Designing a minibinder against a Peptidase A2 domain-containing protein

Our target is a Peptidase A2 domain-containing protein, or possibly one domain of it: MDILKRFEVSYYPSGREVVELVFCFDSGSPYTFIKQTSALRVGKLFELAEPAPFGGLGGGNFGSKKIIHLYVKLLEFWCSQVAYVVEDNILEKDYDVLAGHNFMQIYGIKLLPHEGDIEIDEVRLRLAQRIRYEV

Our starting binder is: MERIRIDVEGGVVIFYDEDGNPVGRLSNPIVAVHDDDDREILVIQDPDEVYEIEVPPDLAHLLEPLAERILRRRR

Folding the sequences together gives this model.
């Protein structure tokens, strides 16, 4: 039923120390979530002073105390993505990441449910690359 | 790399250049602090754009309070 795809993930924009993770796409989720054990394989977590509350993953309420910033390889680009870290039992066993609307919209990812696959708009992807500033 | 000032008002984050012109505006973004070797980076993302803001070492202690302020106001 869900579309599952494997992606190379790295904590570094250069793509070193690659970890392969399984992504499940859910257009009904505005945010992207990652299992804690999977996030720890990627890199360092940012801890929140107060847990961020959420509802609706499987009908129950839950919280996230941690966030990770990572890079996902989409075609030739290492794409910046922020994800809320959740305890593993909040997500199903088949995947590491629940990729929400924010991930799909920014990078031009279209779901093809009848094929069990995705399509990436390369023009949108190229334009969506991270914008860097300095304070 | 262009230098900016960050302002947070309610659930909105606004970036200003050195002349005071707004150069970016995000509503209810997701925010993270990313520790990359000797640098700390504030990452701010909404469904349309992602920004990576490098913070110099003498200001790094402000990163986590700022991120928490942005996230708290988002709710």
């Amino acid at each position: 039923m869900d579309i599952l795809k494997r992606f190379e993930v790295s904590y570094y924009p250069s793509g070193r120390e690659v970890v392969e993770l399984v992504f499940c796409f859910d257009s009904g989720s505005p945010y992207t979530f990652i299992k804690q054990t999977s996030a720890l394989r990627v890199g360092k977590l940012f801890e929140l002073a107060e847990p961020a509350p959420f509802g609706g993953l499987g009908g129950g309420n839950f919280g996230s105390k941690k966030i990770i910033h990572l890079y996902v390889k989409l075609l030739e680009f290492w794409c910046s993505q922020v994800a809320y870290v959740v305890e593993d039992n909040i997500l199903e066993k088949d995947y590491d990441v629940l990729a929400g609307h924010n991930f799909m919209q920014i990078y031009g990812i279209k779901l093809l449910p009848h094929e069990g696959d995705i399509e990436i708009d390369e023009v949108r992807l190229r334009l969506a690359q991270r914008i860097r500033y300095e304070v | 790399m262009e230098r900016i000032r960050i302002d947070v008002e309610g659930g909105v984050v606004i970036f200003y250049d050195e002349d005071g012109n707004p150069v970016g505006r995000l509503s209810n973004p997701i925010v993270a602090v990313h520790d990359d070797d000797d640098r700390e980076i504030l990452v701010i993302q909404d469904p349309d754009e992602v920004y990576e803001i490098e913070v110099p070492p003498d200001l790094a202690h402000l990163l986590e309070p700022l991120a928490e302020r942005i996230l708290r106001r988002r709710r």

Every structure and binding outcome here is computed, and nothing has been measured.

We begin with R3M and D48G, and with these replacements the binder is expected to bind far less tightly. Its loop residue D48 hydrogen bonds to target Q105 and R124, and glycine loses both bonds. Binder position 3 shifts from target E134 to V135. Either change could be responsible, and the starting design remains the current lead.

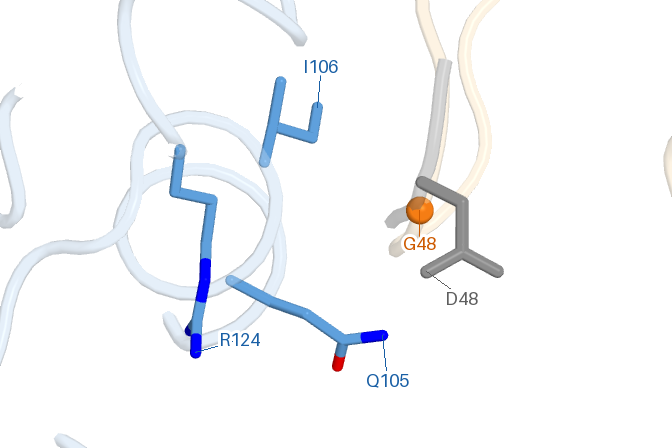
D48G with target Q105, I106 and R124, with the old side chain in gray, the new residue in orange and the target in blue. In every panel, a dashed line is a polar contact in that particular model; only those that persist from model to model count as bonds in the text.

From what the model says, our next pair, D58S and E68R, likely diminishes binding. Position 58 has no steady target contact either way. On the binder's helix, E68 lies against target L48 and A49 and bonds to the A49 backbone, whereas arginine turns to target F46 and the E47 backbone. That may be a poorer fit, and we keep neither replacement.

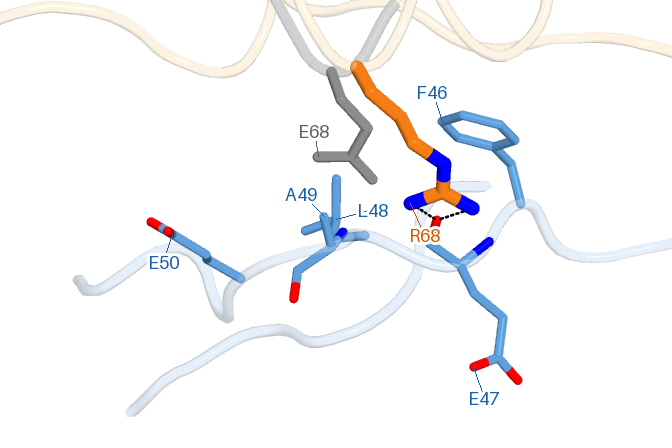
E68R with target residues F46 through E50.

The L59I variant's predicted grip is far looser than the current lead's. Both side chains only graze target V135, but binder P47 and V50 lose backbone hydrogen bonds to target I106 and I131. Perhaps the differently branched isoleucine disturbs how the binder's helix packs.

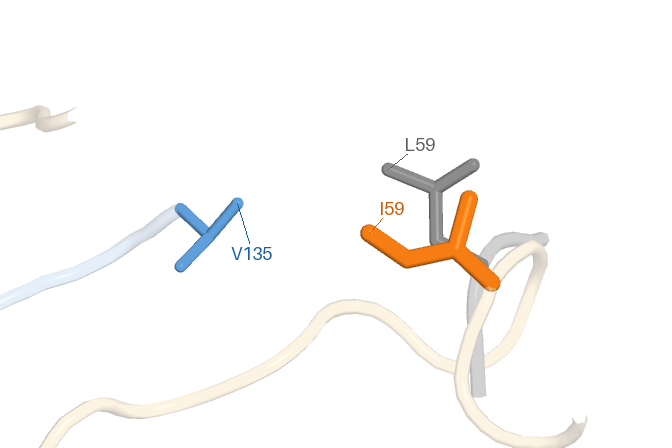
L59I with target V135.

With I4V and H34N, we expect much weaker binding. Valine preserves the binder's loop contacts with target Y133 and E134. Asparagine still bonds to target Y11 and H69, but loses histidine's bonds to their backbones. That makes position 34 the likelier cause, though this step cannot separate the two.

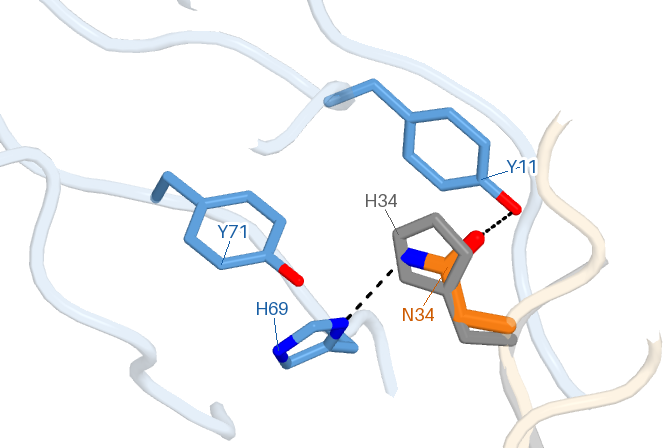
H34N with target Y11, H69 and Y71.

The model suggests that V23A greatly diminishes binding. From the binder's third strand, valine rests against target Y133, while alanine has no lasting contact. It is probably too short to cover that aromatic ring.

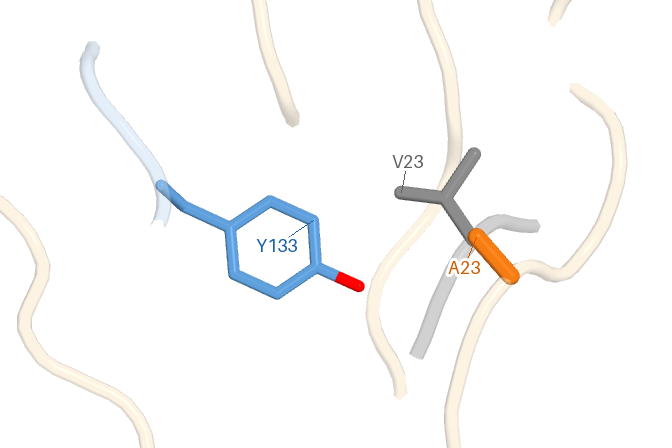
V23A with target Y133.

Next come H34Y and A67F, and the computed grip is far looser. In the current lead, H34 meets target Y11 and H69, and the helix residue A67 touches target F46. With both enlarged, the binder cannot be placed reliably, so crowding is only a guess.

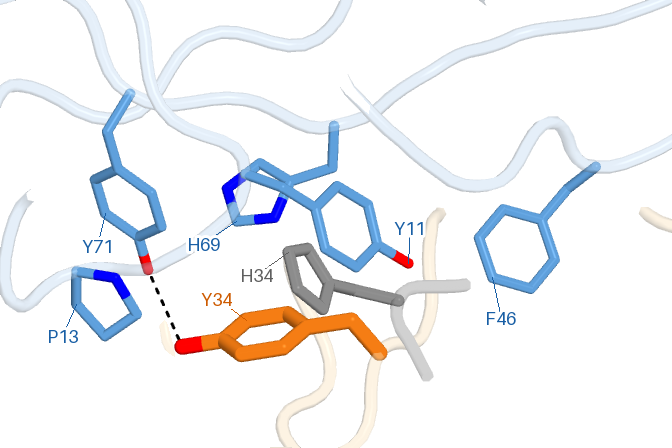
H34Y with target Y11, P13, F46, H69 and Y71.

With A32V, the binder is expected to bind far less tightly. This alanine, on its fourth strand, sits against target V82. Valine adds two methyl groups where room may be scarce, but the resulting pose is too uncertain to interpret.

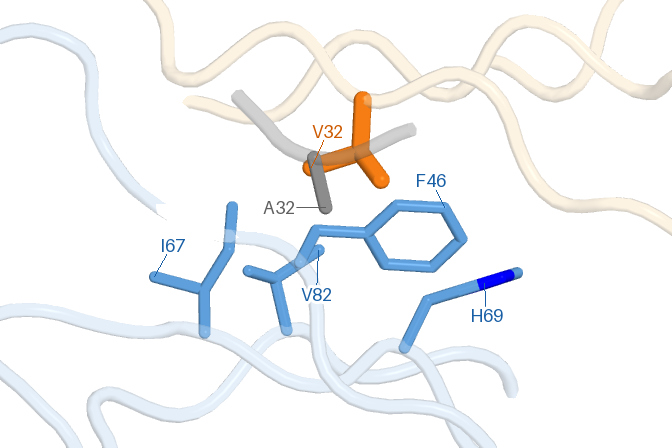
A32V with target F46, I67, H69 and V82.

According to the model, I4R likely weakens binding a great deal. The binder's isoleucine lies on target Y133 and shares a backbone hydrogen bond with target E134. Arginine merely brushes the ring and loses the bond, and binder M1 loses its contacts too. A long, charged side chain seems ill suited to holding this end down.

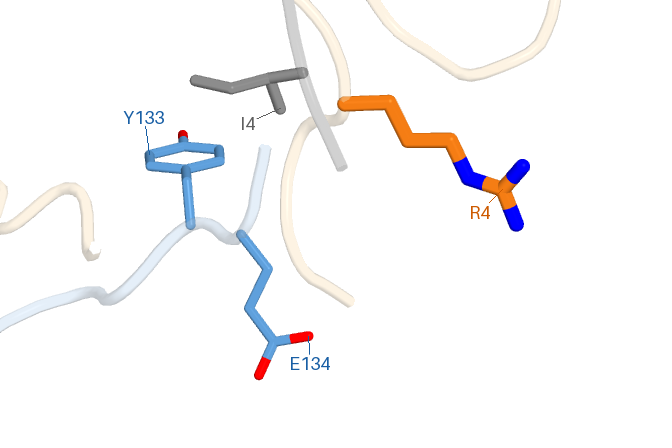
I4R with target Y133 and E134.

The H34Q variant's modelled grip is far looser than before. Glutamine can hydrogen bond, but it lacks the ring that histidine sets against target Y11 and H69. We get no trustworthy pose, yet this single replacement suggests that histidine's particular shape and bonding geometry matter.

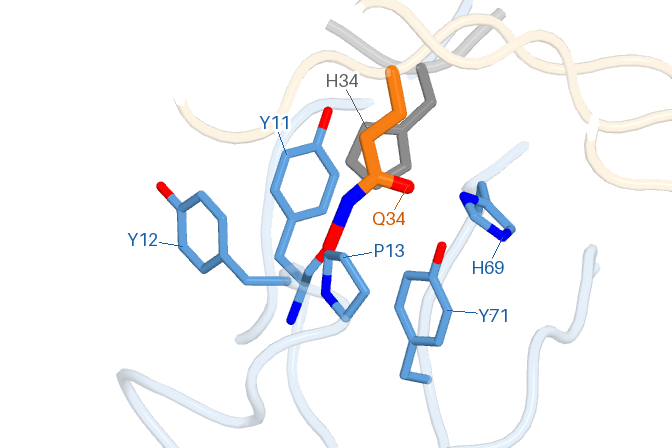
H34Q with target Y11, Y12, P13, H69 and Y71.

With F15D, predicted binding is much weaker. F15, on the binder's second strand, only skims target Y133, and aspartate has no steady contact. Binder M1 and E2 also lose contacts, so a charge here may unsettle the packing that supports the binder's N-terminus.

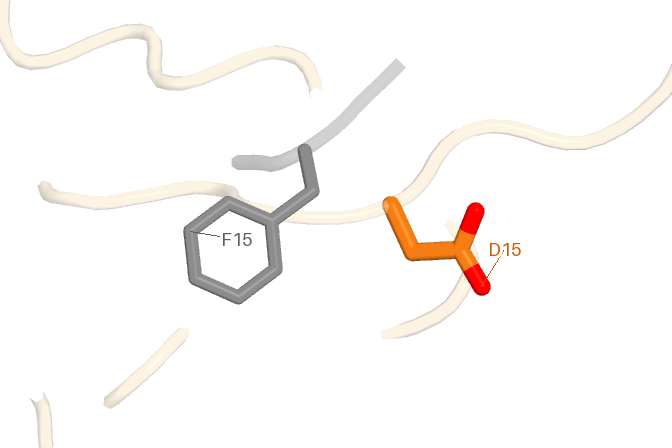
F15D, with the old binder laid onto the new pose and no target residue close enough to draw.

From what the model says, D38E likely enhances binding. Neither version of this loop residue steadily touches the target, so direct contacts don't explain the result. Elsewhere, binder F15 settles against target Y133, the binder's V23 backbone bonds to that same tyrosine, and binder E54 forms a salt bridge with target R132. We carry D38E forward in the current lead.

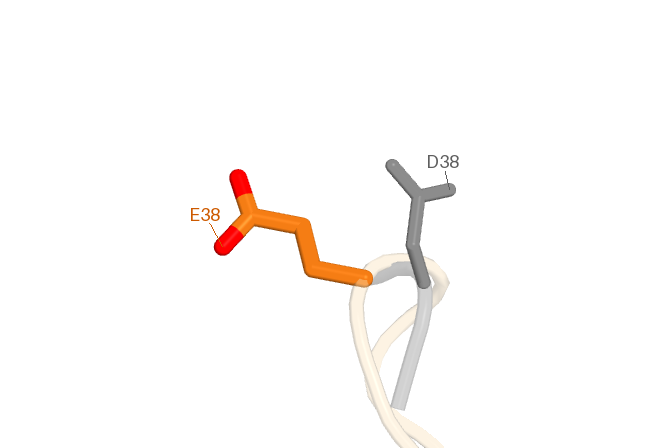
D38E, with no target residue close enough to draw.

Adding E54L and E64D makes the predicted grip far looser. On the binder's sixth strand, leucine keeps the backbone bonds to target Y133 and V135 but cannot form the salt bridge with R132. Binder position 64 touches target F46 either way, so the lost charge pair is the more visible suspect.

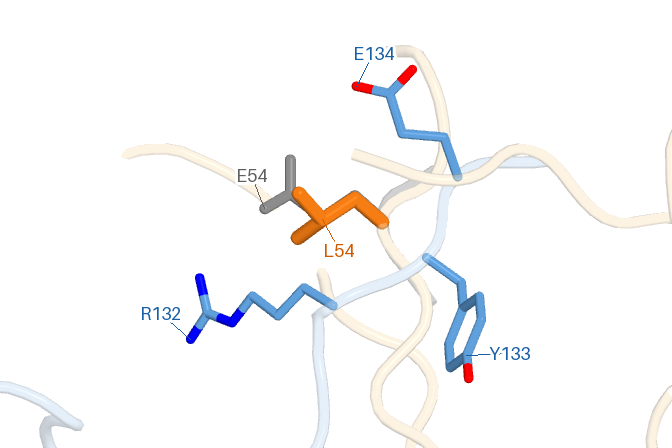
E54L with target R132, Y133 and E134.

With E2R and D35E, the binder is expected to bind more tightly. Position 2 keeps its contacts with target Y133 and E134. The longer acid at 35 retains a backbone bond to target Y11 and makes a salt bridge with K44. Nearby, binder D37 and E38 pair with target R16, and binder R39 is no longer close to the like charge of target R132. We cannot divide the credit, and both replacements join the current lead.

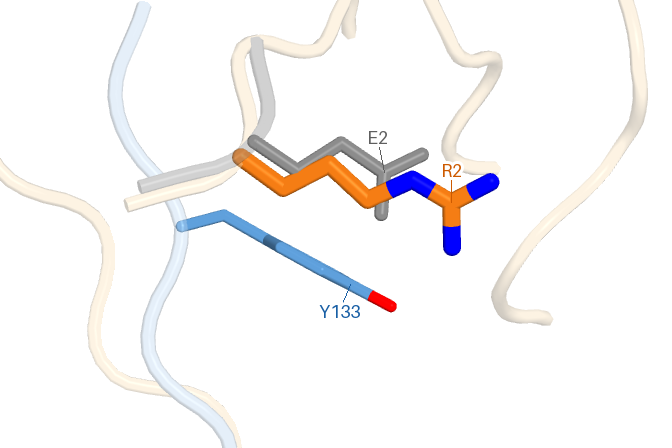
E2R with target Y133.

The model indicates that I30E likely strengthens binding. On the binder's fourth strand, isoleucine lies against target V82 and Y84. Glutamate keeps those contacts, reaches target Y31 and hydrogen bonds to Y84. Its carbon stem apparently supplies the packing while its polar tip suits the tyrosine hydroxyl. We carry I30E forward too.

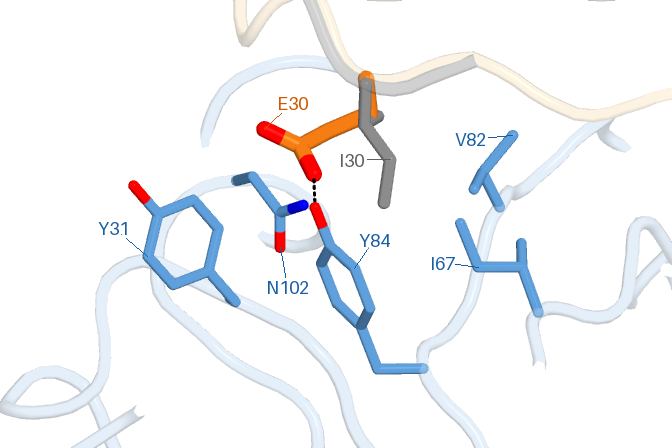
I30E with target Y31, I67, V82, Y84 and N102.

For A32L with E68Q, the computed grip is far looser than the current lead's. Alanine touches only target V82, while leucine also meets F46, I67, I68 and H69. Glutamine keeps target A49 but trades L48 for F46 and the E47 backbone. The extra contacts may reflect crowding, though neither replacement is isolated here.

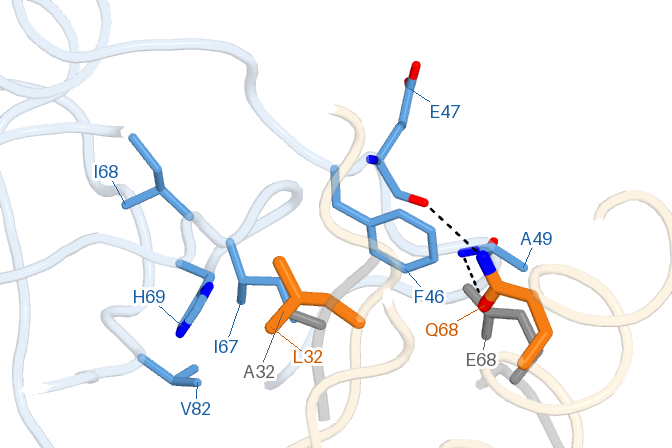
A32L and E68Q with target F46, E47, A49, I67, I68, H69 and V82.

With E54V, we expect the binder to hold far less tightly. Like leucine earlier, valine keeps the backbone pairing and touches target R132 without a salt bridge. Binder R39 also ends up near that arginine's like charge. Binder E52 takes up a bridge to it, but apparently cannot compensate, which strengthens the case for an acid at 54.

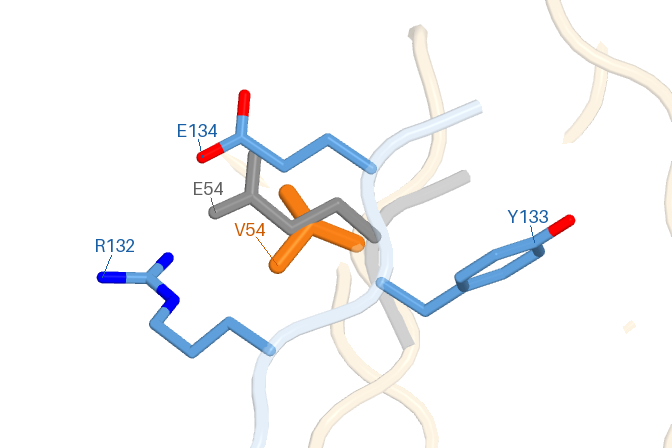
E54V with target R132, Y133 and E134.

By the model's account, P47G likely diminishes binding sharply. The binder's proline nestles against target N102 and Q105 and shares a backbone bond with I106. Glycine leaves the pose uncertain, perhaps because this loop needs proline's stiffness as well as its packing surface.

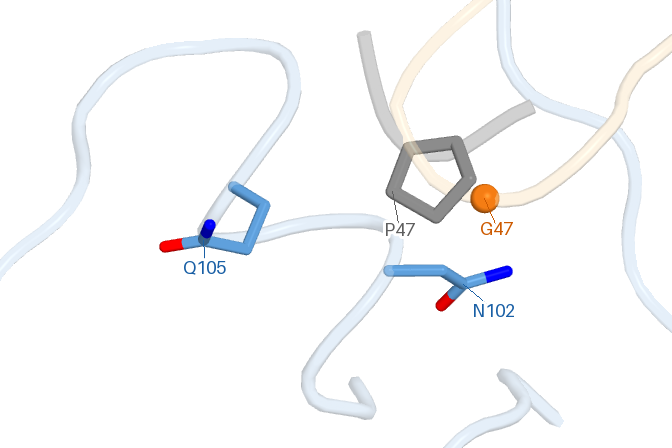
P47G with target N102 and Q105.

The E35K variant's predicted grip is about as tight as before. Lysine gives up the salt bridge with target K44 but keeps the backbone bond to target Y11, while binder I6 and V55 gain contact with target V135. The bridge therefore seems dispensable, or its loss is offset. The current lead keeps E35.

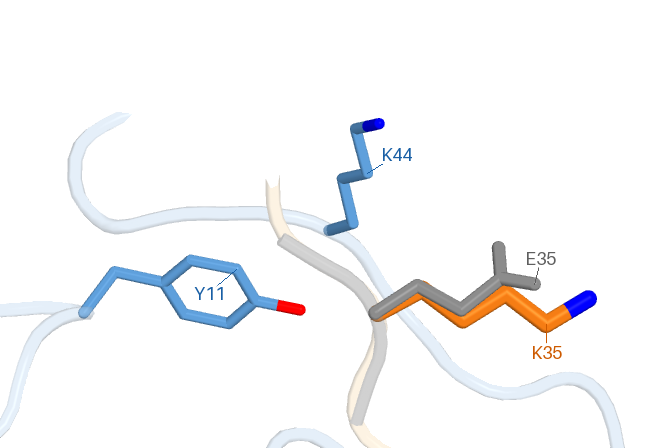
E35K with target Y11 and K44.

With A32L and L71M, the binder is expected to bind far less tightly. Leucine again extends beyond target V82 to F46 and I67 through H69, while binder F15 and V23 lose hold of target Y133. On the binder's helix, L71 grazes target F46 and L48, and methionine grazes only L48. Bulk at 32 is a plausible cause, in keeping with A32V, though L71M may contribute.

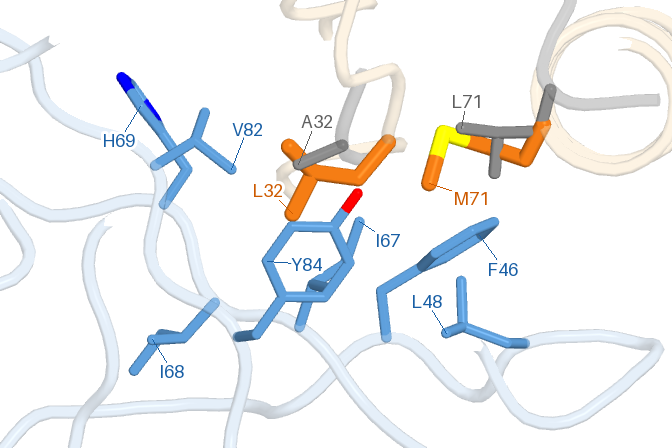
A32L and L71M with target F46, L48, I67, I68, H69, V82 and Y84.

So our best design carries E2R, I30E, D35E and D38E, and it is predicted to bind far more tightly than the starting binder. Here is its sequence: MRRIRIDVEGGVVIFYDEDGNPVGRLSNPEVAVHEDDEREILVIQDPDEVYEIEVPPDLAHLLEPLAERILRRRR

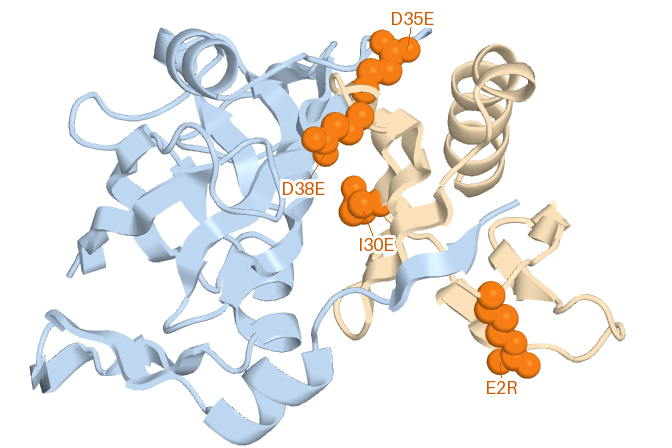
The final complex, with the target pale blue, the binder pale orange and the side chains that differ from the start as orange spheres.

What does this target want from a binder? The predictions favor a strand, binder V50 through E54, that pairs its backbone with target I131 through V135, with glutamate at 54 facing target R132. They favor hydrophobic side chains around target Y133, supplied by binder I4, F15 and V23. They also favor histidine at binder position 34 against target Y11 and H69, a small alanine at 32 against target V82, and glutamate at 30 to bond with target Y84.

In the binder's loops, the predictions prefer proline at 47 and glutamate at 38, which ends up paired with target R16. Binder D48 and E68 look worth keeping, though each changes only alongside another residue, and the charge at 35 seems negotiable. The predictions argue against adding bulk at 32, putting charge at 4 or 15, shortening 23, making 54 hydrophobic or placing glycine in the loop at 47 and 48. Even binder L59, with hardly any target contact, appears best left as leucine.